The site on this DUF4180 domain-containing protein from Eubacteriales posed a mixed chemical problem. Aliphatic side chains lay among carboxylates and hydroxyls on a surface of helix, strand and loop, so a binder had to cover nonpolar atoms while giving nearby polar groups a substitute for water. Binding was never measured, and all structures and outcomes described here were computed predictions.

Target sequence: MQSQIINKIPIVRSLESHITSGPAAMDVIASLRYETGASAVVLYKDCLDESFFRLSSKLAGEVLQKFVNYKMRLAIVGDFSHYTSKPLRDFICESNKGSQVGFWHTEEEALAWLNR

Starting nanobody (VHH): QGQLVESGGGLVQPGGSLRLSCADAGSAFSGSYMAWYRQAPGKERELVARIGSGGSANYADFVKGRFTISRDNAKSTLYLQMNSLKPEDTAMYYCARSSLLLSGFPDYWGQGTRVTVSA

Modelled complex:
Amino acid sequence: MQSQIINKIPIVRSLESHITSGPAAMDVIASLRYETGASAVVLYKDCLDESFFRLSSKLAGEVLQKFVNYKMRLAIVGDFSHYTSKPLRDFICESNKGSQVGFWHTEEEALAWLNR
Amino acid sequence: QGQLVESGGGLVQPGGSLRLSCADAGSAFSGSYMAWYRQAPGKERELVARIGSGGSANYADFVKGRFTISRDNAKSTLYLQMNSLKPEDTAMYYCARSSLLLSGFPDYWGQGTRVTVSA
């Protein structure tokens, strides 16, 4: 797992153990708070199990509810252009209009969005 | 100050069991990821298992199903229950604290406890 703090927002570029469940997400959130004190994080797409991006798996809902409940804002960085599912595309679009979770192509976009 | 002390190693026959313990004498154990690594003679250290503060665990492919990592945050103690031991599990076993800021690599290591599996 690789991470970097820029302007007090940690950036997690990889995890040896992908986030595969809500409890796993909770542990990532807890450890980030313990190590950094931050209330926002940039996670690379590869930190999440690929089933996150298949909405029928319910992993996205489970994981994102933990970020909401524990007040950690989340920006996910990666290439989302390969996903063709309309429900997923709509979810990404609506999420980016809010402030809790966002899907961005670059670290720079993600950090800009988290700092608004 | 962090100081990790392992115990519970020893000599065991194939098919046997051991329970390793790791006590943290002074660090804030409860917020950290904790891990067991092992190193056989002539080989590099390798991850055996990792566990987050809330109990989410991950295992290396070679030990999944035989070993169980657990932690008691109130006692600041990490455990590894090892069942169905094989000669290839012979190694020094190390307790470690992992840091998300170091990409998951340990920032503290214990001194290790030796596990030998032989007839």
């Amino acid at each position: 797992m690789q991470s970097q703090i820029i302007n007090k927002i940690p950036i997690v570029r990889s995890l040896e153990s992908h986030i595969t469940s809500g409890p796993a997400a909770m542990d990532v959130i807890a450890s980030l708070r313990y190590e950094t004190g931050a209330s926002a994080v940039v996670l690379y797409k590869d930190c999440l199990d690929e089933s996150f991006f298949r909405l029928s798996s319910k992993l996205a809902g489970e994981v994102l509810q933990k970020f909401v409940n524990y007040k950690m804002r989340l920006a996910i960085v990666g290439d989302f252009s390969h996903y063709t599912s309309k429900p997923l595309r709509d979810f990404i679009c609506e999420s980016n209009k809010g402030s809790q979770v966002g899907f961005w192509h670059t670290e720079e976009e993600a950090l800009a969005w988290l700092n608004r | 100050q962090g100081q990790l002390v392992e115990s519970g190693g020893g000599l065991v026959q194939p098919g046997g069991s051991l329970r390793l313990s790791c006590a943290d004498a002074g660090s804030a154990f409860s917020g950290s990821y904790m891990a067991w690594y092992r190193q056989a003679p002539g080989k590099e250290r390798e991850l055996v298992a990792r566990i987050g503060s809330g109990g989410s665990a991950n295992y290396a492919d070679f030990v999944k199903g035989r070993f169980t990592i657990s932690r008691d945050n109130a006692k600041s103690t990490l455990y590894l229950q090892m069942n169905s031991l094989k000669p290839e599990d012979t190694a020094m076993y190390y307790c470690a604290r992992s840091s998300l800021l170091l990409s998951g690599f340990p920032d503290y290591w214990g001194q290790g406890t030796r596990v030998t599996v032989s007839a």

Residues were numbered sequentially along each chain, not by an antibody scheme. At the start, the nanobody's CDR1 and CDR2 met the target helix around Asp27 and Ser31, and CDR2 also reached the target loop at Glu16 and Ser17. CDR3 spanned the same helix and the target's N-terminal segment. Each mutant was made from the current lead and compared with it.

Phe105Lys, in CDR3, was predicted to be beneficial and was carried forward. The phenylalanine had no persistent partner, whereas the lysine just reached target Glu16, suggesting a favorable pairing of charges. Other contacts shifted too: binder Ser103 gained a backbone hydrogen bond with that glutamate, Arg50 replaced Asn58 in bonding to target Ser17, and binder Leu101 left target Ile5.

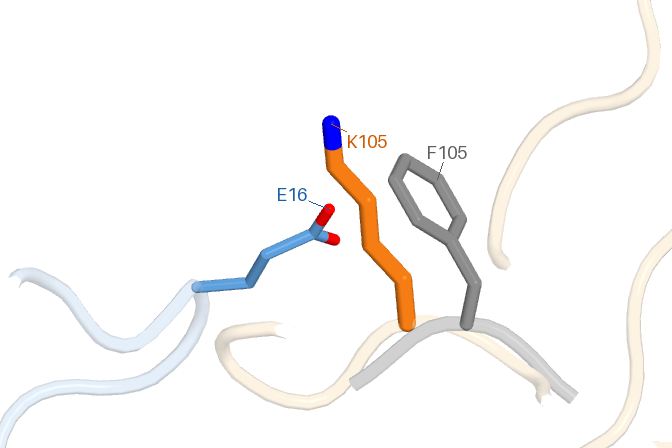
Phe105Lys beside target Glu16, with the old side chain in gray, the new one in orange and the target in blue. Throughout, dashed lines are the polar contacts of just the one model drawn; the text goes by what most predictions agree on, which may be fewer bonds.

Gly52Asn, in CDR2, was predicted to be strongly deleterious. The glycine had grazed target Asp27, and the mutant could not be placed reliably on the target. There may be little room for a side chain where this loop approaches the helix.

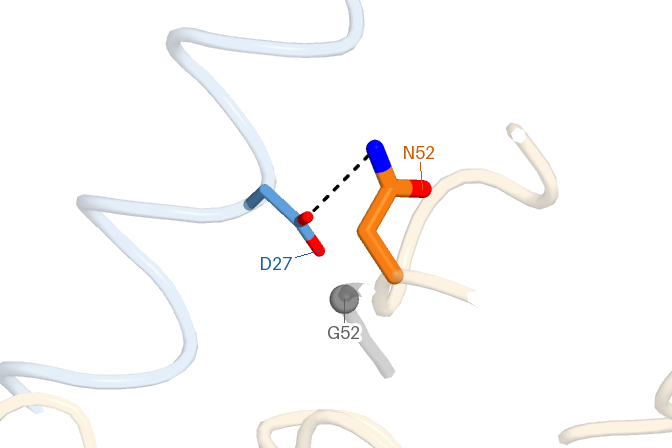
Gly52Asn shown with target Asp27.

For the CDR3 pair Leu100Arg/Leu101Arg, the prediction was strongly deleterious. Leu100 had rested against target Val28, Ser31 and Leu32, and Leu101 against target Thr36. No credible complex remained, plausibly because long, charged side chains suited this largely nonpolar patch poorly, although their effects were not separated.

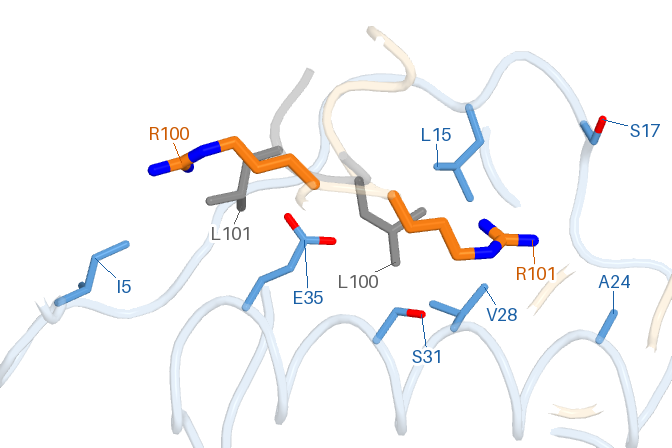
Leu100Arg/Leu101Arg laid onto the earlier design's pose, near target Ile5, Leu15, Val28, Ser31 and Glu35.

Ser53Pro/Ser103Asn was predicted to be beneficial and became the current lead. In CDR2, Ser53 had only brushed the helix, while proline settled against target Asp27 and Ser31. In CDR3, Asn103 preserved hydrogen bonding to target Ser14 and the Glu16 backbone but lost the bond to the Ser14 backbone. This comparison alone could not assign the gain to either mutation.

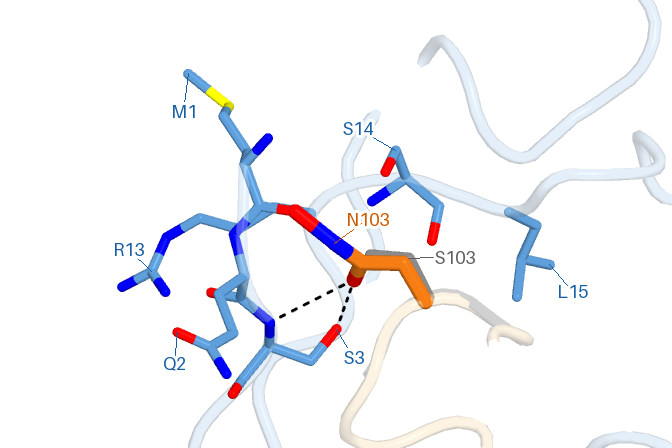
Ser103Asn among target residues including Gln2, Ser14 and Leu15.

The predicted effect of Leu100Ala was neutral, and leucine was retained. Alanine still touched target Leu32 but no longer Val28, and its backbone hydrogen bond moved from target Glu35 to Ser31. Neighboring binder Leu101 shifted onto target Leu32 and Glu35, which may have compensated for the smaller side chain.

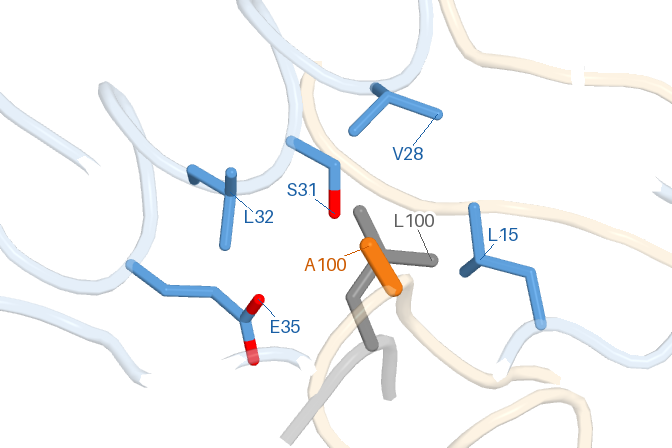
Leu100Ala with target Leu15, Val28, Ser31, Leu32 and Glu35.

The reversion Asn103Ser was predicted to be beneficial and was kept. Serine restored the hydrogen bond to the backbone of target Ser14, suggesting that a shorter residue fitted this loop better. Because Pro53 remained, the result also traced the earlier gain to the proline, whose ring probably helped by adding contact or stiffening CDR2.

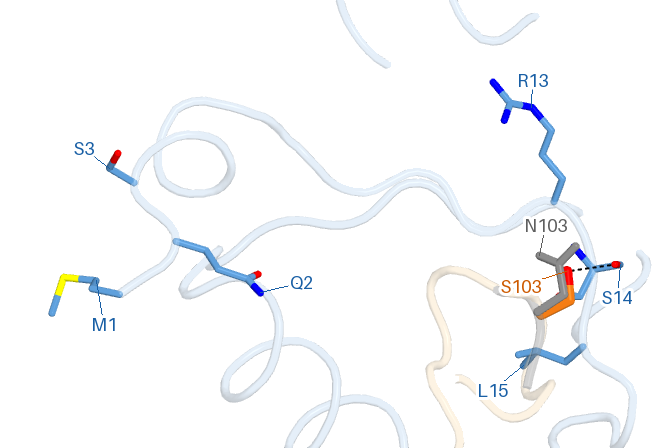
Asn103Ser alongside target Met1 to Ser3 and Arg13 to Leu15.

Pro53Asn was predicted to be deleterious. Asparagine gave up the proline's close fit against target Asp27 and Ser31, keeping only a marginal contact with the aspartate. Like serine before it, a flexible polar residue seemed to suit this helical surface less well than a compact ring.

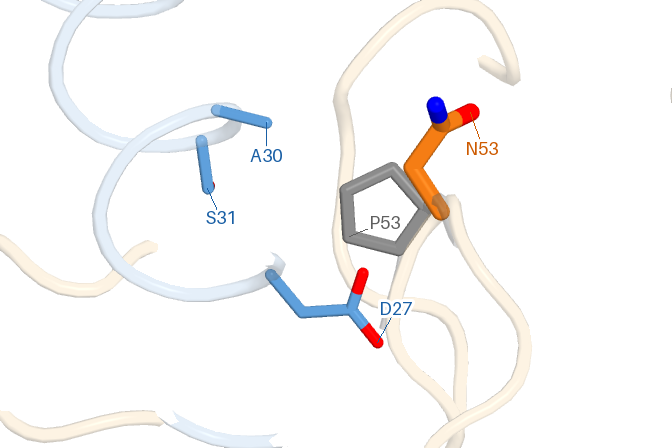
Pro53Asn facing target Asp27, Ala30 and Ser31.

A strongly deleterious effect was predicted for Ala28Glu/Gly52Ala/Ser99Glu, which altered all three CDRs. Binder Ala28 had lain against target Tyr34, and Ser99 had hydrogen-bonded to target Glu35, but the mutant had no dependable binding mode. Repulsion between Glu99 and that glutamate was a possible cause, as was crowding at position 52.

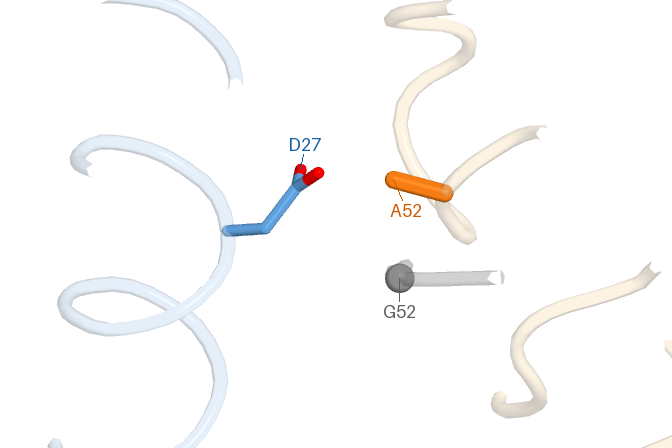
Gly52Ala next to target Asp27.

Arg50Ser/Leu100Phe/Ser103Met was predicted to be strongly deleterious. It removed the CDR2 arginine that formed a salt bridge with target Glu16, put an aromatic ring where leucine had fitted against the helix, and took away the hydroxyl that bonded to target Ser14. The resulting complex was too uncertain to show which change mattered most.

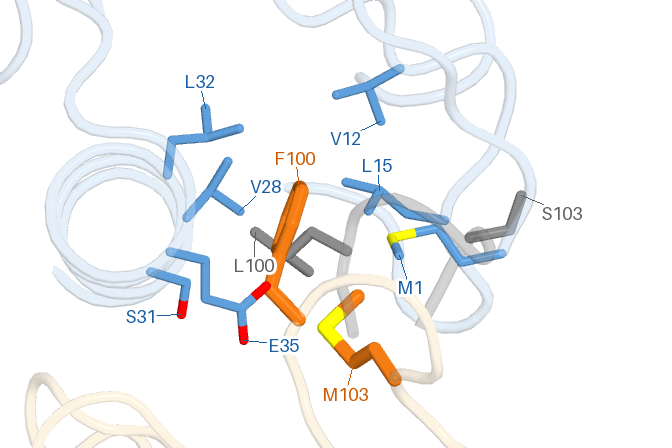
Leu100Phe and Ser103Met with target residues including Val12, Leu15, Val28 and Leu32.

With Gly31Thr/Ser99His/Lys105Tyr, the predicted effect was again strongly deleterious. In the current lead, Gly31 of CDR1 skimmed target Ser31 and Tyr34, Ser99 bonded to target Glu35, and Lys105 lay along target Glu16. No reliable placement emerged for the mutant. Added bulk beside the helix or loss of the positive charge could have been responsible.

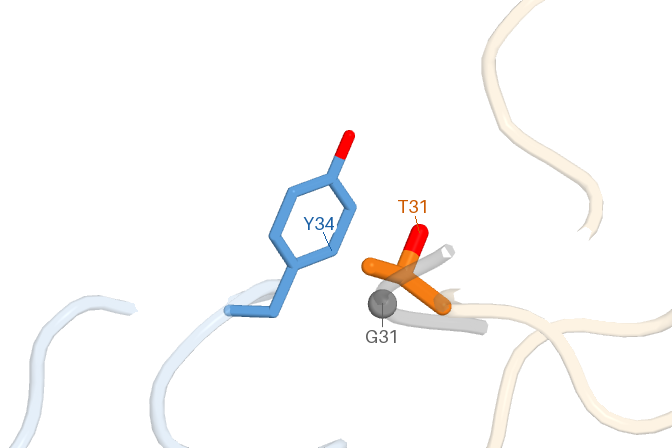
Gly31Thr near target Tyr34.

Tyr33Lys/Gly52Tyr/Ser56His was predicted to be strongly deleterious. All three original residues had bordered target Asp27, with Tyr33 of CDR1 lying against it and Ser56 of CDR2 hydrogen-bonding to it. The mutant's orientation was unresolved, perhaps because it lost the ring at 33 and the hydroxyl at 56 while gaining bulk at 52.

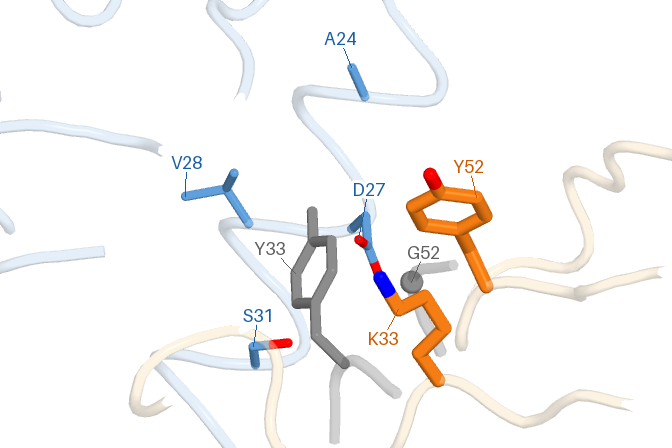
Tyr33Lys and Gly52Tyr opposite target Ala24, Asp27, Val28 and Ser31.

Asn58Asp/Ser103Gly/Lys105Arg was predicted to be beneficial and replaced the current lead. Asp58, in CDR2, hydrogen-bonded to target Ser17 in place of binder Arg50. Gly103 gave up the bonds to target Ser14 but kept the backbone pairing with target Glu16, which Arg105 contacted more lightly than lysine had. Binder Leu100 also reached target Leu15. No single mutation could be credited, but the hydroxyl at 103 was dispensable in this setting.

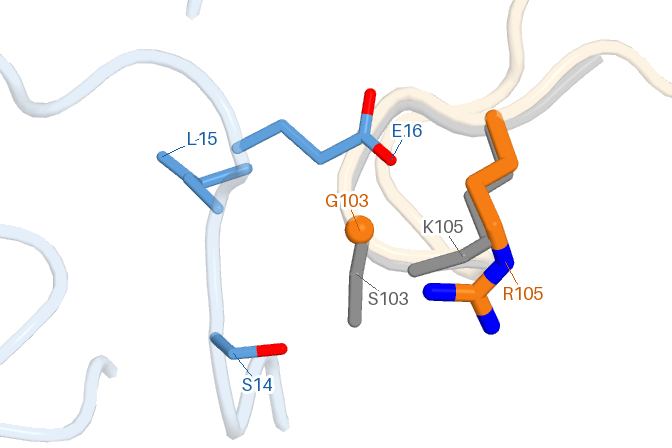
Ser103Gly and Lys105Arg along target Ser14, Leu15 and Glu16.

Asp58Asn/Ser98Glu/Arg105Lys had a beneficial predicted effect and was adopted. The two reversions returned Asn58 to the surface of target Ser17 and Lys105 to that of target Glu16. Binder Arg50 regained its hydrogen bond to the serine but lost its salt bridge with the glutamate. Position 98, in CDR3, had no lasting target contact before or after, so the contacts did not readily explain the gain.

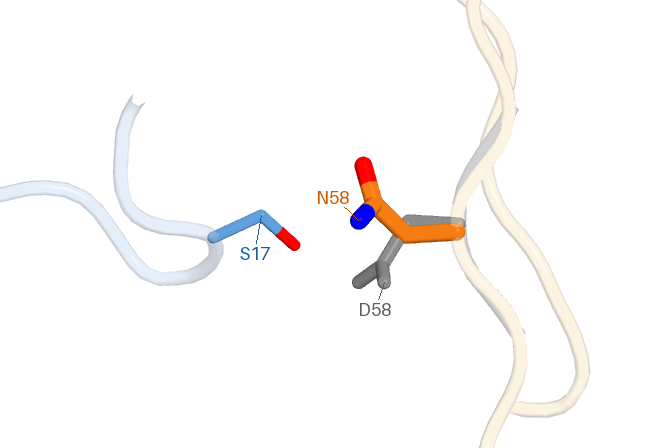
Asp58Asn beside target Ser17.

Ser56Thr was predicted to be neutral and was not taken forward. Threonine preserved the side-chain and backbone hydrogen bonds to target Asp27, while adding a bond to the backbone of target Pro23 and contact with target Ala24. Either small hydroxyl residue appeared adequate, and the extra contacts brought no evident advantage.

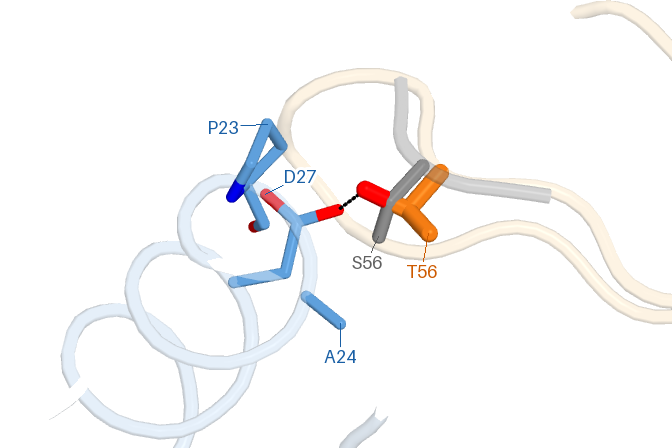
Ser56Thr with target Pro23, Ala24 and Asp27.

Tyr33Val was predicted to be strongly deleterious. Tyrosine had covered target Asp27, Val28 and Ser31 and hydrogen-bonded to the Val28 backbone, whereas valine scarcely reached target Ser31. Binder Pro53, Gly55 and Asn58 also lost contacts, suggesting that the ring both engaged the helix and helped seat CDR2.

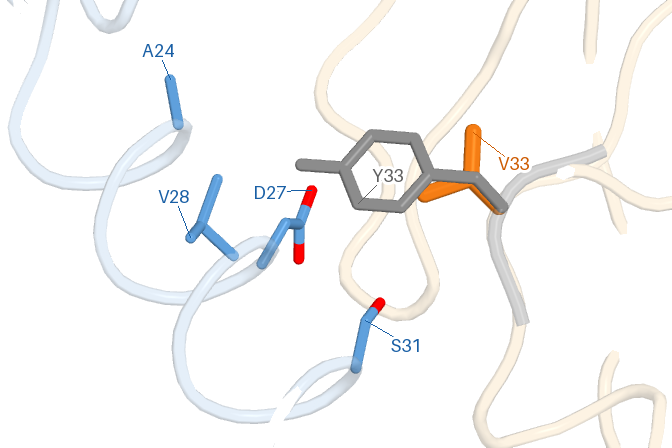
Tyr33Val across from target Ala24, Asp27, Val28 and Ser31.

The prediction for Ala28Met/Leu101Trp was strongly deleterious. Methionine lost the alanine's contact with target Tyr34. Tryptophan lay against target Pro10, Glu35 and Thr36, but the hydrogen bonds from the Leu101 backbone to target Ser3 disappeared. Either larger residue may have displaced its loop, costing more than the new surface returned.

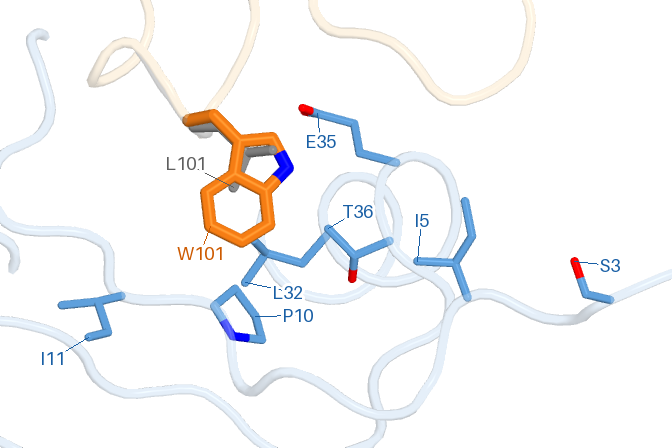
Leu101Trp among target residues including Ser3, Pro10, Glu35 and Thr36.

Gly54Leu/Gly104Ala was predicted to be deleterious. Leu54, in CDR2, kept the backbone hydrogen bond to target Asp27 and added contact with target Met26 and Ala30. Ala104, in CDR3, stayed at the fringe of target Leu15 and Glu16. Binder Tyr33 no longer rested on target Val28, but the contacts otherwise explained little. One of the loops may have needed glycine's backbone freedom.

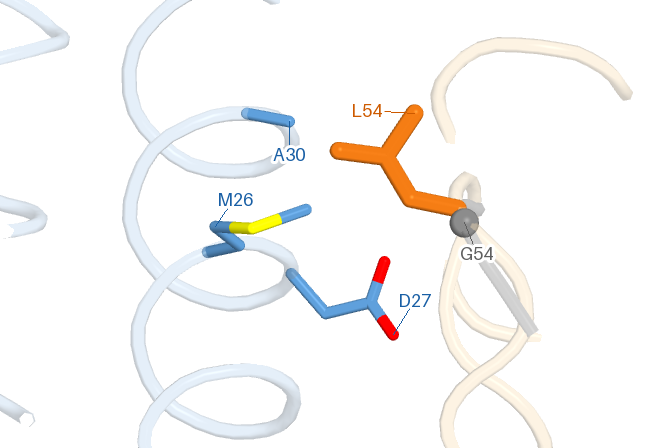
Gly54Leu with target Met26, Asp27 and Ala30.

The best design overall was the lead produced by Asp58Asn/Ser98Glu/Arg105Lys. It differed from the start by Ser53Pro/Ser98Glu/Ser103Gly/Phe105Lys, a combination predicted to be strongly beneficial.

Final sequence: QGQLVESGGGLVQPGGSLRLSCADAGSAFSGSYMAWYRQAPGKERELVARIGPGGSANYADFVKGRFTISRDNAKSTLYLQMNSLKPEDTAMYYCARESLLLGGKPDYWGQGTRVTVSA

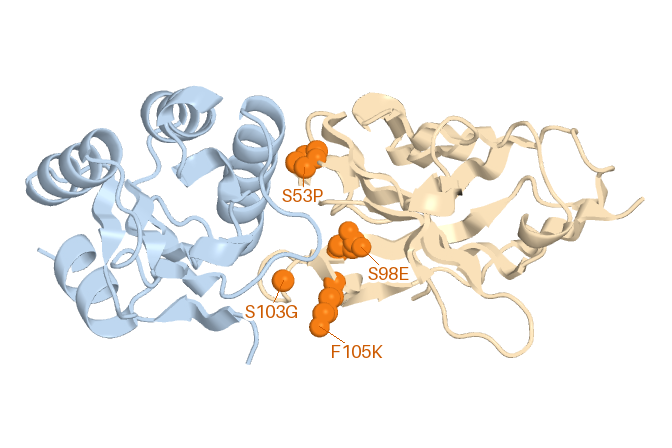
The whole final complex, with the target in pale blue, the binder in pale orange and side chains that differ from the start as orange spheres.

Against the target helix, the predictions favored a binder with tyrosine at 33, proline at 53 and serine or threonine at 56, with the backbone of residues 54 to 56 hydrogen-bonding to target Asp27. In CDR3, they favored an aliphatic residue at 100 over target Leu32, where alanine served about as well as leucine. Binder Ser99 and Leu101 supplied hydrogen bonds to target Glu35 and Ser3, respectively, although neither was varied alone. At target Glu16, the preferred arrangement combined backbone pairing from a small residue at 103 with a positive side chain at 105.

The predictions most directly disfavored valine at 33 and asparagine at 52 or 53, and every mutant that replaced Gly52 fared much worse. Combined mutations argued more tentatively against charged or aromatic residues at 100 and 101, larger residues at 28, 31 and 99, and replacing the glycines at 54 and 104. Overall, they favored compact, closely fitting loops around Tyr33, and added contacts alone did not ensure better predicted binding.